An arginine in a loop marks the edge of this site, a long, positively charged side chain that an antibody can meet with acids. It belongs to Gar1, an archaeal protein of the H/ACA particles that modify RNA. The binder is an antibody Fv, with heavy-chain residues marked H: and light-chain residues marked L:, each chain numbered straight through from its first residue. Everything below, structures and outcomes alike, was computed from predicted models of the interface, not measured.

Target, Gar1: MLVLGKVIRVTREGRLIVKARAVPKLGADVYDSAANLVGLVYDIIGPVSSPYVVVKVTSPRIRKPHYLLNRLLYATEVARRLRGVRR

Starting binder, VH and then VL: VH: EVQLQQSGPELVQPGASVKISCKTSGYTFIFHPVHWVKQSHGKSLEWIGGILPKDGETSYKQSFKDKATLTVDKSSSTAYMELNSLTSEDSAVYYCATHRYLYWGQGTLVTVSA VL: DILLTQSPAILSVSPGERVSFSCRASQSISDNLHWFQQRINGSPRLLIEYARLLASGIPSRFSGSGSGTDFTLTINSVESEDIADYYCQQVYEEPYTFGSGTKLEIK

Predicted starting complex, target first:
């Protein structure tokens, strides 16, 4: 699994907006830091140079997704890494 | 390659019980719910329930709460469904599915006869 | 329980035609709708998840659209291998109900 990015917003519909560190494929599985399934990549939005990932929460165990704010998410299928994000 | 291999067909008498297995391979078993689905001959699909292997938490359609019991064996990556007190209305093909319904077993035919 | 109404029960088309399948939910389910194909003697096969996302390994001639109560599966150029039954399923709330299906026939 590779770092997808940090959750910066939870929408009224309970979707997660992630500031992307890597651009995933649509439909890729998304996990938290404990490798629990969160959901999937539903959309990619924003400018090509600074994309955001929309994550649809599909886990029935996640009732209030706001606890994921400011947390890193991880994906299994990533198309490319964004330039300049390395540690 | 992901595989869901179900146990073979069952011919049983009314009042008996049957336990169907769904052996999985090729993905991380404990993180993805396993769903069970009934399809009576010539009819649509009916969701029975689901189980999360990580902790064994289950949910059932109300009409199946007293009919079906879902379990898992984490060591063998196998999900089970037991159907009790069988009647002719329980004759159907039963499927397991996992990973947001991307992967399905081949189905298990259960025939309840007099 | 959320009722899914599929119409028509049978679609009959010629090879290469565009065909659309309708699924209507008894209440809003947002985009929580899956589409499945089932060939004779086969297991269900996921085509579209969450109204519009093409499942892995599914040909691009399949597409999905809709939100709320009205959903459409489209095959933009029907092939003979597409002869099957097609089902919608809602995944908004338990129990996760299916529609009654639409049979696709090739003239």
């Amino acid at each position: 699994m590779l770092v997808l990015g940090k959750v910066i917003r939870v929408t009224r519909e309970g979707r997660l907006i992630v500031k992307a560190r890597a651009v995933p494929k649509l439909g890729a599985d998304v996990y938290d830091s404990a490798a629990n399934l969160v959901g999937l990549v539903y959309d990619i939005i924003g400018p090509v140079s600074s994309p955001y990932v929309v994550v649809k929460v599909t886990s029935p165990r996640i009732r209030k997704p706001h606890y994921l704010l400011n947390r890193l998410l991880y994906a299994t299928e990533v198309a490319r890494r964004l330039r300049g994000v390395r540690r | 390659e992901v595989q869901l291999q179900q146990s073979g067909p069952e011919l049983v008498q009314p009042g008996a019980s049957v336990k169907i297995s769904c052996k999985t391979s090729g993905y991380t078993f404990i993180f993805h719910p396993v769903h069970w689905v009934k399809q009576s001959h010539g009819k649509s699909l009916e969701w029975i329930g689901g189980i999360l292997p990580k902790d064994g938490e289950t949910s059932y359609k109300q009409s199946f709460k007293d009919k079906a019991t879902l379990t898992v064996d984490k060591s063998s990556s196998t999900a089970y469904m037991e159907l009790n007190s069988l009647t002719s209305e329980d004759s159907a093909v039963y499927y397991c599915a996992t990973h947001r319904y991307l992967y399905w077993g081949q189905g298990t035919l259960v025939t309840v006869s007099a | 329980d959320i009722l899914l109404t599929q119409s028509p029960a049978i679609l009959s088309v010629s090879p290469g035609e565009r065909v659309s399948f309708s699924c209507r939910a008894s209440q809003s389910i947002s985009d929580n709708l899956h589409w499945f194909q089932q060939r004779i003697n086969g297991s269900p096969r996921l085509l579209i998840e969450y109204a519009r996302l093409l499942a892995s390994g599914i040909p691009s001639r399949f597409s999905g659209s809709g939100s709320g109560t009205d959903f459409t599966l489209t095959i933009n150029s029907v092939e003979s291998e597409d002869i099957a039954d097609y089902y919608c399923q809602q995944v908004y709330e338990e129990p996760y109900t299916f529609g009654s299906g639409t049979k696709l026939e090739i003239k």

The arginine is target Arg61. In the starting model it formed salt bridges with H:Asp55 and H:Glu57, and H:Leu52 lay against it. Nearby, H:Lys54 hydrogen-bonded to target Asn36, and H:His99 and H:Arg100 met target Asp29. The light chain covered target Tyr42 and Lys56, chiefly through L:Asp31, L:Asn32, L:Tyr50, L:Arg52 and L:Leu53. This design was the first template.

## Trial 1: H:Glu57, L:Ser30, L:Asn32

Carrying H:Glu57 to Ser, L:Ser30 to Asp and L:Asn32 to His, the binder was, in relation to the template, severely impaired in predicted binding. The template was kept. H:Glu57 had held a salt bridge with target Arg61 and L:Asn32 a hydrogen bond to target Lys56, while L:Ser30 had no steady contact. The variant gave no reliable placement, so its new contacts are unknown. Serine carries no charge to pair with Arg61, which may have contributed.

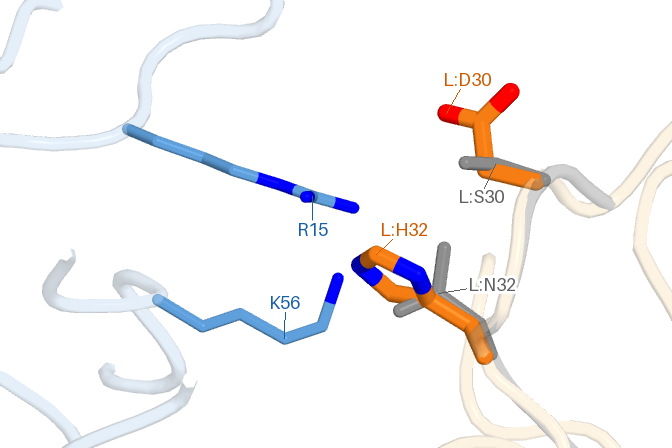
Close-up of L:Asn32 to His and L:Ser30 to Asp, laid onto the earlier design's pose, with target Arg15 and Lys56; old side chains are gray, new ones orange and target residues blue. Only one of the repeated predictions is pictured each time, with dashes for its possible hydrogen bonds; the discussion ignores those that don't recur across predictions.

## Trial 2: H:Glu57, L:Glu49, L:Tyr50

What was modeled in this trial was H:Glu57 to Ala, L:Glu49 to Ile and L:Tyr50 to Gln, and it appeared to impair binding to the target greatly. The template stood. L:Tyr50 had lain across target Leu40, Tyr42, Lys56 and Thr58, with a hydrogen bond from its backbone to Tyr42. L:Glu49 had only grazed Leu40. No dependable pose came back. Alanine cannot replace the charge of H:Glu57, and glutamine lacks an aromatic ring; either loss could have mattered.

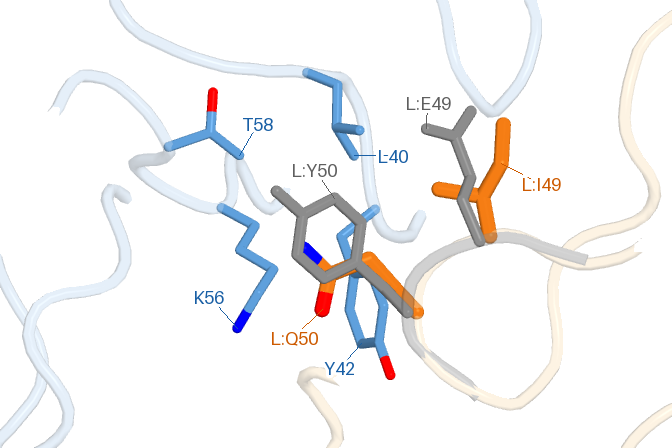
Close-up of L:Tyr50 to Gln and L:Glu49 to Ile, laid onto the earlier design's pose, with target Leu40, Tyr42, Lys56 and Thr58.

## Trial 3: H:Asp55, H:Arg100

Under H:Asp55 to Trp and H:Arg100 to Val, predicted affinity for the target went down steeply, and the template was unchanged. H:Asp55 had paired with target Arg61. H:Arg100 had done three jobs: a hydrogen bond to the backbone of target Gly27, a salt bridge with Asp29 and contact with Leu40. The model could not place the variant with confidence. Both new side chains are uncharged, so both salt bridges were probably forfeited.

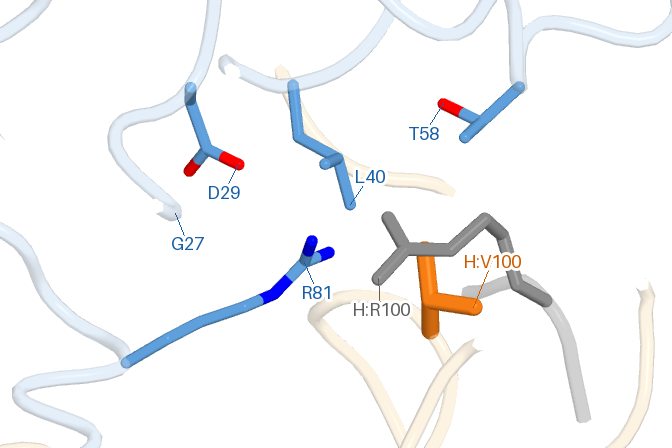
Close-up of H:Arg100 to Val, with target Gly27, Asp29, Leu40, Thr58 and Arg81.

## Trial 4: H:Arg100, L:Asn32, L:Leu53

Carrying H:Arg100 to Glu, L:Asn32 to Asp and L:Leu53 to Pro, the binder was, in relation to the template, much poorer in predicted binding. None of the three was carried forward. L:Leu53 had rested against target Tyr42, and L:Asn32 had hydrogen-bonded to Lys56. The pose was again uncertain. Glutamate would set a negative charge near target Asp29, where arginine had offered a positive one, a plausible source of repulsion.

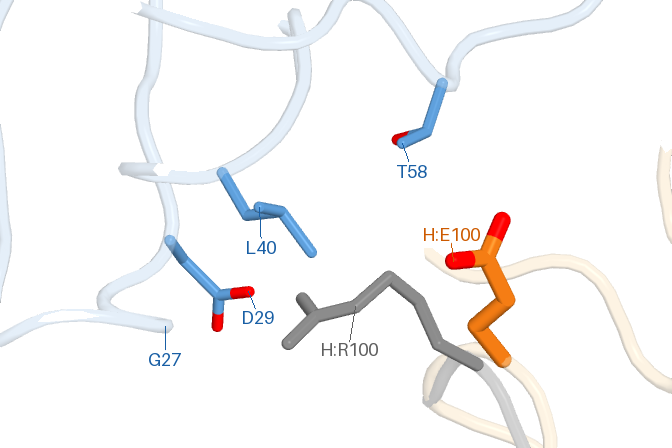
Close-up of H:Arg100 to Glu, laid onto the earlier design's pose, with target Gly27, Asp29, Leu40 and Thr58.

## Trial 5: H:Leu52, H:Lys54, H:His99

What was modeled here was H:Leu52 to Phe, H:Lys54 to Asp and H:His99 to Arg, and it appeared to enhance binding to the target. All three substitutions entered the template. H:Phe52 touched target Pro60 as well as Arg61. H:Asp54 gave up the hydrogen bond to Asn36 and formed a salt bridge with Arg61. H:Arg99 replaced a hydrogen bond to Asp29 with a salt bridge. The new charges were opposite to those of their partners, which probably helped, though the three shares cannot be separated.

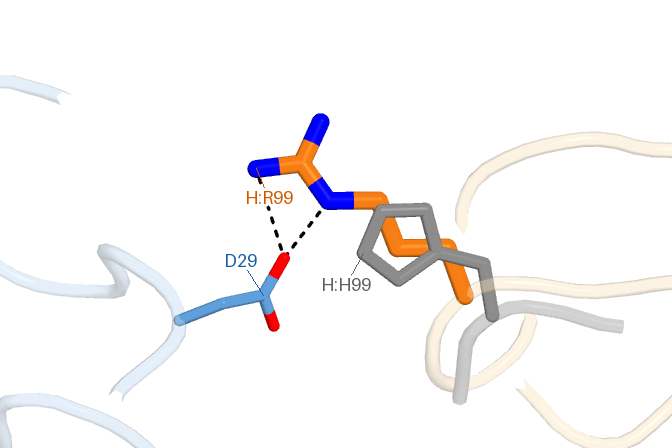
Close-up of H:His99 to Arg, with target Asp29.

## Trial 6: L:Asp31, L:Tyr50

Under L:Asp31 to Leu and L:Tyr50 to Phe, predicted affinity for the target fell far, and the trial 5 template remained. L:Asp31 had formed salt bridges with target Arg15 and Lys56 and also met Tyr42. L:Tyr50 had covered Leu40, Tyr42, Lys56 and Thr58. The variant's pose could not be trusted. Leucine has no charge to offer two basic residues, which likely cost more than it gained.

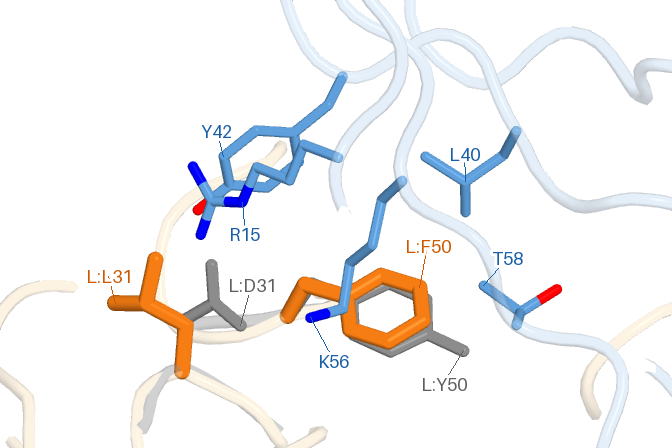
Close-up of L:Tyr50 to Phe and L:Asp31 to Leu, laid onto the earlier design's pose, with target Arg15, Leu40, Tyr42, Lys56 and Thr58.

## Trial 7: H:Phe31, L:Asn32, L:Ala51, L:Arg52

Carrying H:Phe31 to Arg, L:Asn32 to Asp, L:Ala51 to Leu and L:Arg52 to Lys, the binder was, in relation to the template, improved in predicted binding. All four were carried forward. H:Arg31 kept contact with target Tyr31 and Ala35. L:Asp32 turned a hydrogen bond to Lys56 into a salt bridge, a natural match of charges that may have helped. L:Leu51 just reached Tyr42. L:Lys52 still lay against Tyr42 but lost its predecessor's hydrogen bonds there and its salt bridge with Asp43.

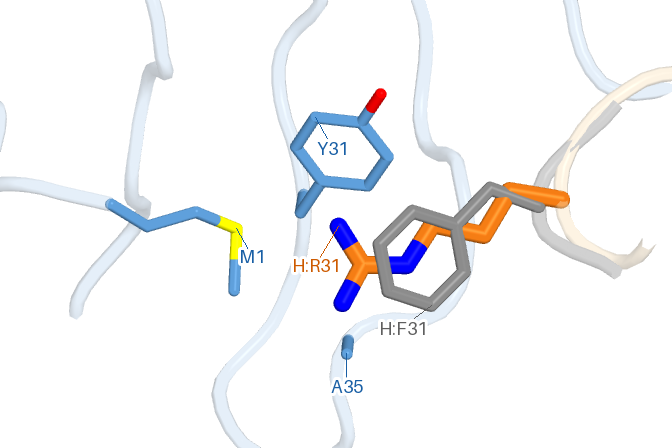
Close-up of H:Phe31 to Arg, with target Met1, Tyr31 and Ala35.

## Trial 8: H:Asp55, H:Arg100, L:Glu49

What was modeled in this case was H:Asp55 to Ser, H:Arg100 to Lys and L:Glu49 to Arg, and it appeared to impair binding to the target heavily. The trial 7 template stayed. This time the contacts could be read. H:Ser55 kept only a hydrogen bond to target Arg61. H:Lys100 kept the salt bridge with Asp29 and gained a hydrogen bond to Thr58, but lost Gly27 and Leu40. L:Arg49 reached Gly27, and L:Leu53 gained Leu40. The lost charge at H:55 may have weighed against these gains.

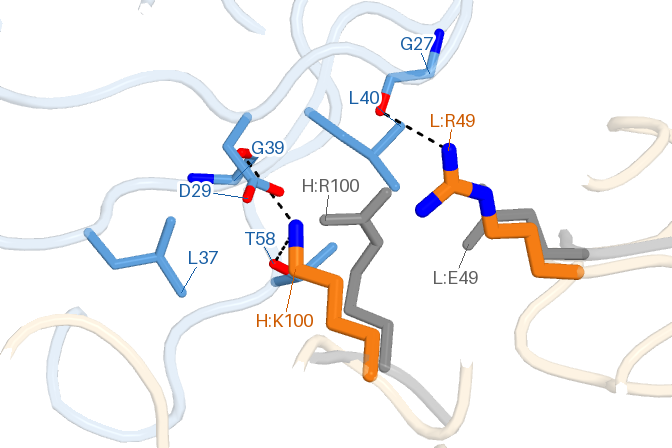
Close-up of H:Arg100 to Lys and L:Glu49 to Arg, with target Gly27, Asp29, Leu37, Gly39, Leu40 and Thr58.

## Trial 9: H:Arg100, L:Lys52

Under H:Arg100 to Thr and L:Lys52 to Trp, predicted affinity for the target went down, and the template was retained. The binder settled in a different pose. H:Thr100 hydrogen-bonded to target Asp43 and to the backbone of Ile44, in place of H:Arg100's contacts with Gly27, Asp29 and Leu40. L:Trp52 left Tyr42 and lay against target Arg9. Threonine is short and uncharged, so it could not stand in for arginine at Asp29.

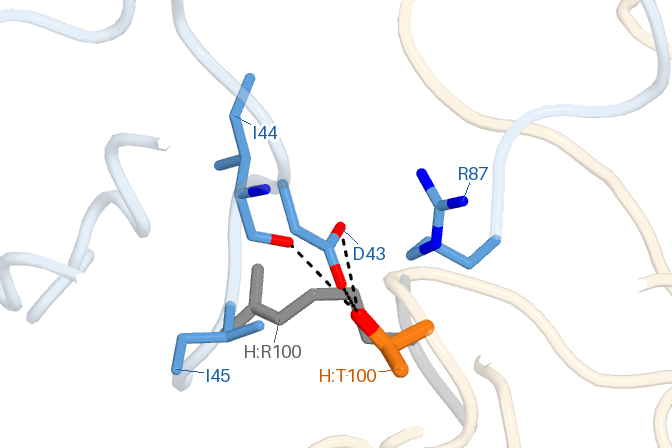
Close-up of H:Arg100 to Thr, with the old binder laid onto the new pose and target Asp43, Ile44, Ile45 and Arg87 drawn.

## Trial 10: H:Arg99, L:Asp32, L:Tyr50

Carrying H:Arg99 to Ile, L:Asp32 to Glu and L:Tyr50 to Arg, the binder was, in relation to the template, drastically impaired in predicted binding. Nothing was carried forward. H:Arg99 had paired with target Asp29 and Glu77, and L:Asp32 with Lys56. No placement was dependable. Isoleucine removes one positive charge from beside two acids, while L:Arg50 adds one near target Lys56; both are unfavorable on charge alone.

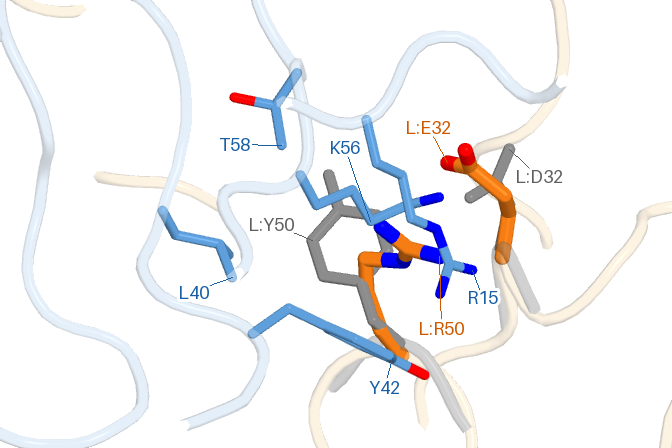
Close-up of L:Tyr50 to Arg and L:Asp32 to Glu, laid onto the earlier design's pose, with target Arg15, Leu40, Tyr42, Lys56 and Thr58.

## Trial 11: H:Phe52, H:Arg100

What was modeled here was H:Phe52 to Trp and H:Arg100 to Ser, and it appeared to impair binding to the target by a wide margin. The template held. H:Phe52 had covered target Pro60 and Arg61, and H:Arg100 had kept its contacts with Gly27, Asp29 and Leu40. The variant's position was unresolved. Serine has neither arginine's charge nor its reach, a likely handicap; the part played by the larger tryptophan is unclear.

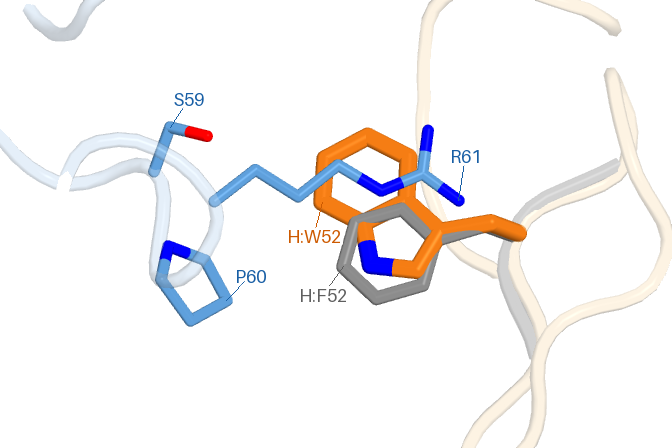
Close-up of H:Phe52 to Trp, laid onto the earlier design's pose, with target Ser59, Pro60 and Arg61.

## Trial 12: H:Asp54, L:Tyr50, L:Lys52, L:Leu53

Under H:Asp54 to Arg, L:Tyr50 to Lys, L:Lys52 to Arg and L:Leu53 to Thr, predicted affinity for the target dropped sharply. The template was not altered. H:Asp54 had paired with target Arg61, and the three light-chain residues had all touched Tyr42. No pose was trustworthy. H:Arg54 would face Arg61 with like charge, as L:Lys50 would Lys56, so repulsion is a reasonable suspicion.

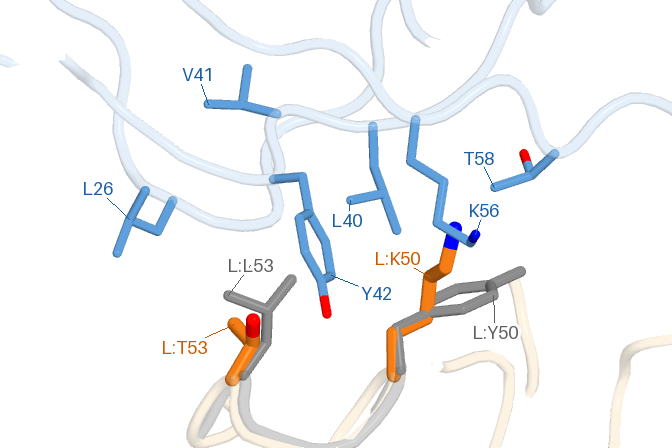
Close-up of L:Tyr50 to Lys and L:Leu53 to Thr, laid onto the earlier design's pose, with target Leu26, Leu40, Val41, Tyr42, Lys56 and Thr58.

## Trial 13: H:Arg100, L:Asp32, L:Leu53

Carrying H:Arg100 to Pro, L:Asp32 to Tyr and L:Leu53 to Ile, the binder was, in relation to the template, far weaker in predicted binding, and the template stayed in place. H:Arg100 and L:Asp32 had supplied salt bridges to target Asp29 and Lys56, and L:Leu53 had rested on Tyr42. The new contacts could not be established. Proline and tyrosine are both uncharged, so neither salt bridge could survive.

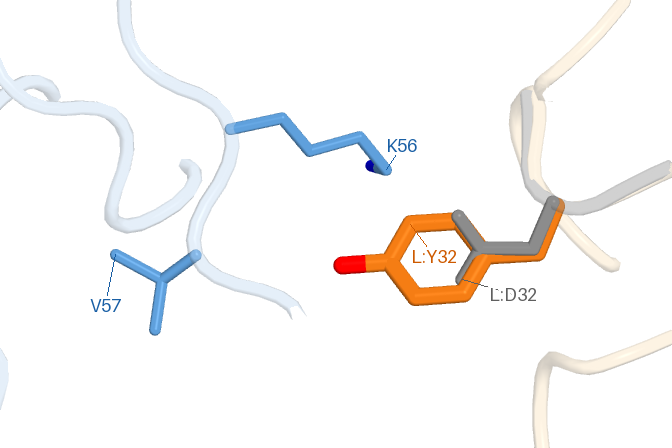
Close-up of L:Asp32 to Tyr, laid onto the earlier design's pose, with target Lys56 and Val57.

## Trial 14: H:Asp54, H:Glu57, L:Tyr50, L:Leu51

What was modeled in this trial was H:Asp54 to Leu, H:Glu57 to Pro, L:Tyr50 to Thr and L:Leu51 to Phe, and it appeared to impair binding to the target severely. All four were dropped. H:Asp54 and H:Glu57 had both paired with target Arg61, L:Tyr50 had covered its four residues, and L:Leu51 had skimmed Tyr42. The pose was unreliable. Two acids were lost around one arginine, which probably hurt.

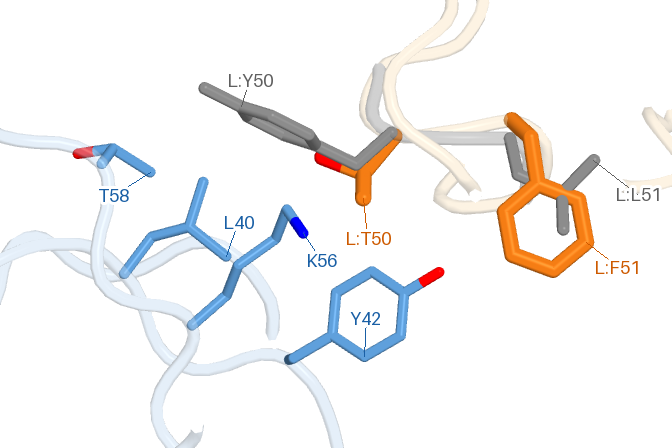
Close-up of L:Tyr50 to Thr and L:Leu51 to Phe, laid onto the earlier design's pose, with target Leu40, Tyr42, Lys56 and Thr58.

## Trial 15: H:Phe52, H:Asp54, L:Leu51

Under H:Phe52 to Tyr, H:Asp54 to Tyr and L:Leu51 to Met, predicted affinity for the target went down by a large step, and the template endured. H:Phe52 had lain against target Pro60 and Arg61, H:Asp54 had paired with Arg61, and L:Leu51 had barely met Tyr42. No confident placement emerged. The clearest chemical loss was the negative charge at H:54.

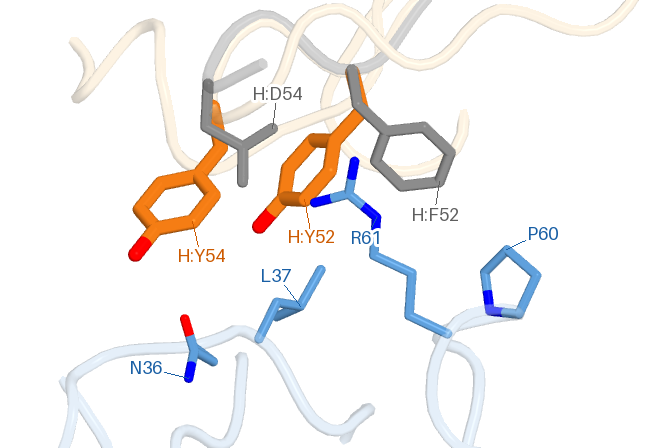
Close-up of H:Phe52 to Tyr and H:Asp54 to Tyr, laid onto the earlier design's pose, with target Asn36, Leu37, Pro60 and Arg61.

## Trial 16: H:Arg31, H:Arg99, L:Asp31, L:Tyr50

Carrying H:Arg31 to Lys, H:Arg99 to Tyr, L:Asp31 to Ser and L:Tyr50 to Gln, the binder was, in relation to the template, badly impaired in predicted binding. The template was kept. Many contacts persisted in weaker form. H:Tyr99 and L:Ser31 offered hydrogen bonds where salt bridges had been, to target Asp29 and to Arg15 and Lys56. L:Gln50 lost Leu40 and Thr58. H:Lys31 still met Tyr31 and Ala35, but H:His32 lost its hydrogen bond to Tyr31. The loss of charge pairs is the likeliest common thread.

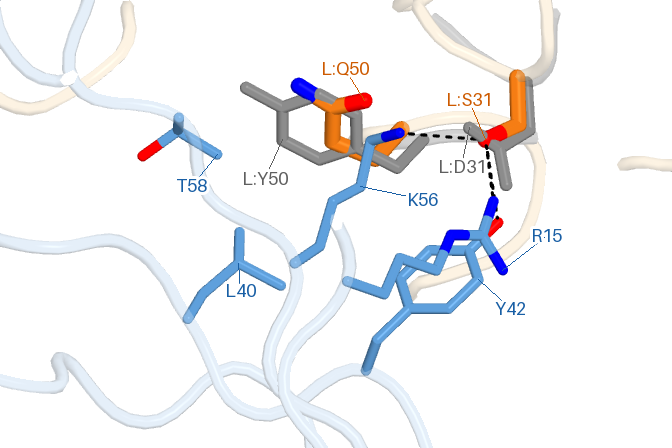
Close-up of L:Tyr50 to Gln and L:Asp31 to Ser, with target Arg15, Leu40, Tyr42, Lys56 and Thr58.

## Trial 17: L:Tyr50, L:Leu51

What was modeled here was L:Tyr50 to Phe and L:Leu51 to Pro, and it appeared to impair binding to the target. The template stood. L:Phe50 still covered target Leu40, Lys56 and Thr58, but its contact with Tyr42 and the backbone hydrogen bond there were gone. L:Pro51 had no steady contact. L:Lys52 gained a salt bridge with Asp43, which evidently did not compensate. Weaker engagement of Tyr42 may explain the decline.

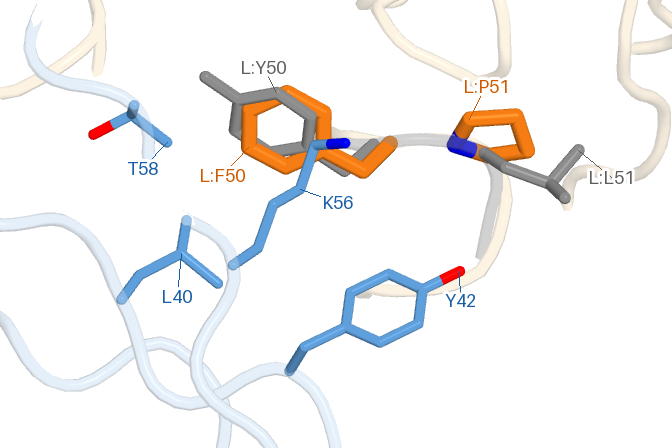
Close-up of L:Tyr50 to Phe and L:Leu51 to Pro, with target Leu40, Tyr42, Lys56 and Thr58.

## Trial 18: H:Pro53, L:Glu94

Under H:Pro53 to Leu and L:Glu94 to Tyr, predicted affinity for the target went up, and both substitutions joined the template. Neither position had held a steady contact before. H:Leu53 still had none, and L:Tyr94 only brushed target Pro60. Elsewhere, H:His32 moved its hydrogen bond from Tyr31 to Asp29, and H:Arg99 lay more fully against Asp29. These small shifts do not clearly account for the gain.

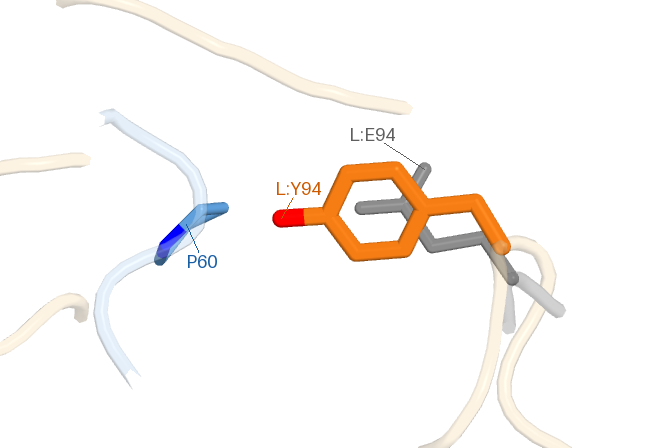
Close-up of L:Glu94 to Tyr, with target Pro60.

## The final design

The trial 18 design was the best overall, and was predicted to bind far better than the start. It combined the substitutions of trials 5, 7 and 18.

Final binder, VH and then VL: VH: EVQLQQSGPELVQPGASVKISCKTSGYTFIRHPVHWVKQSHGKSLEWIGGIFLDDGETSYKQSFKDKATLTVDKSSSTAYMELNSLTSEDSAVYYCATRRYLYWGQGTLVTVSA VL: DILLTQSPAILSVSPGERVSFSCRASQSISDDLHWFQQRINGSPRLLIEYLKLLASGIPSRFSGSGSGTDFTLTINSVESEDIADYYCQQVYEYPYTFGSGTKLEIK

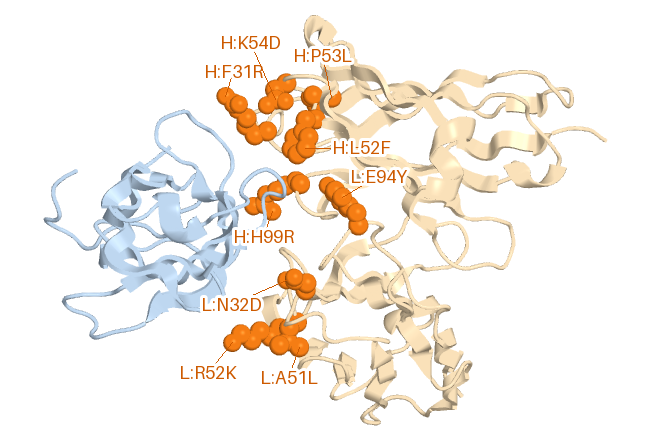
The whole final complex, with the target pale blue, the binder pale orange and the side chains that differ from the start shown as orange spheres.

## What this target wants from a binder

No substitution was ever tried alone, so these lessons are what the predictions favor, not proven rules. Around target Arg61 they favor acids at H:54, H:55 and H:57; every trial that removed one of them from the template lost ground. Phenylalanine at H:52 suited Pro60 and Arg61, while tryptophan and tyrosine there appeared only in losing combinations.

Target Asp29 calls for positive charge. Arginine at H:100 also reached Gly27 and Leu40, and all six replacements coincided with losses, even lysine, which kept the salt bridge. Arginine at H:99 arrived with a gain, and isoleucine and tyrosine there with losses.

Target Arg15 and Lys56 favor aspartate at L:31 and L:32. The evidence at L:32 is mixed, since aspartate was present in one losing group before it joined a winning one. Tyrosine at L:50 is the best supported choice over Leu40, Tyr42, Lys56 and Thr58: phenylalanine, glutamine, threonine, lysine and arginine all accompanied losses. Leucine at L:53 and lysine at L:52 also served Tyr42, with less certainty.

The things to avoid are neutral or like-charged side chains facing Arg61, Asp29 or Lys56, and the loss of the tyrosine at L:50. Whether the final design truly binds remains unknown.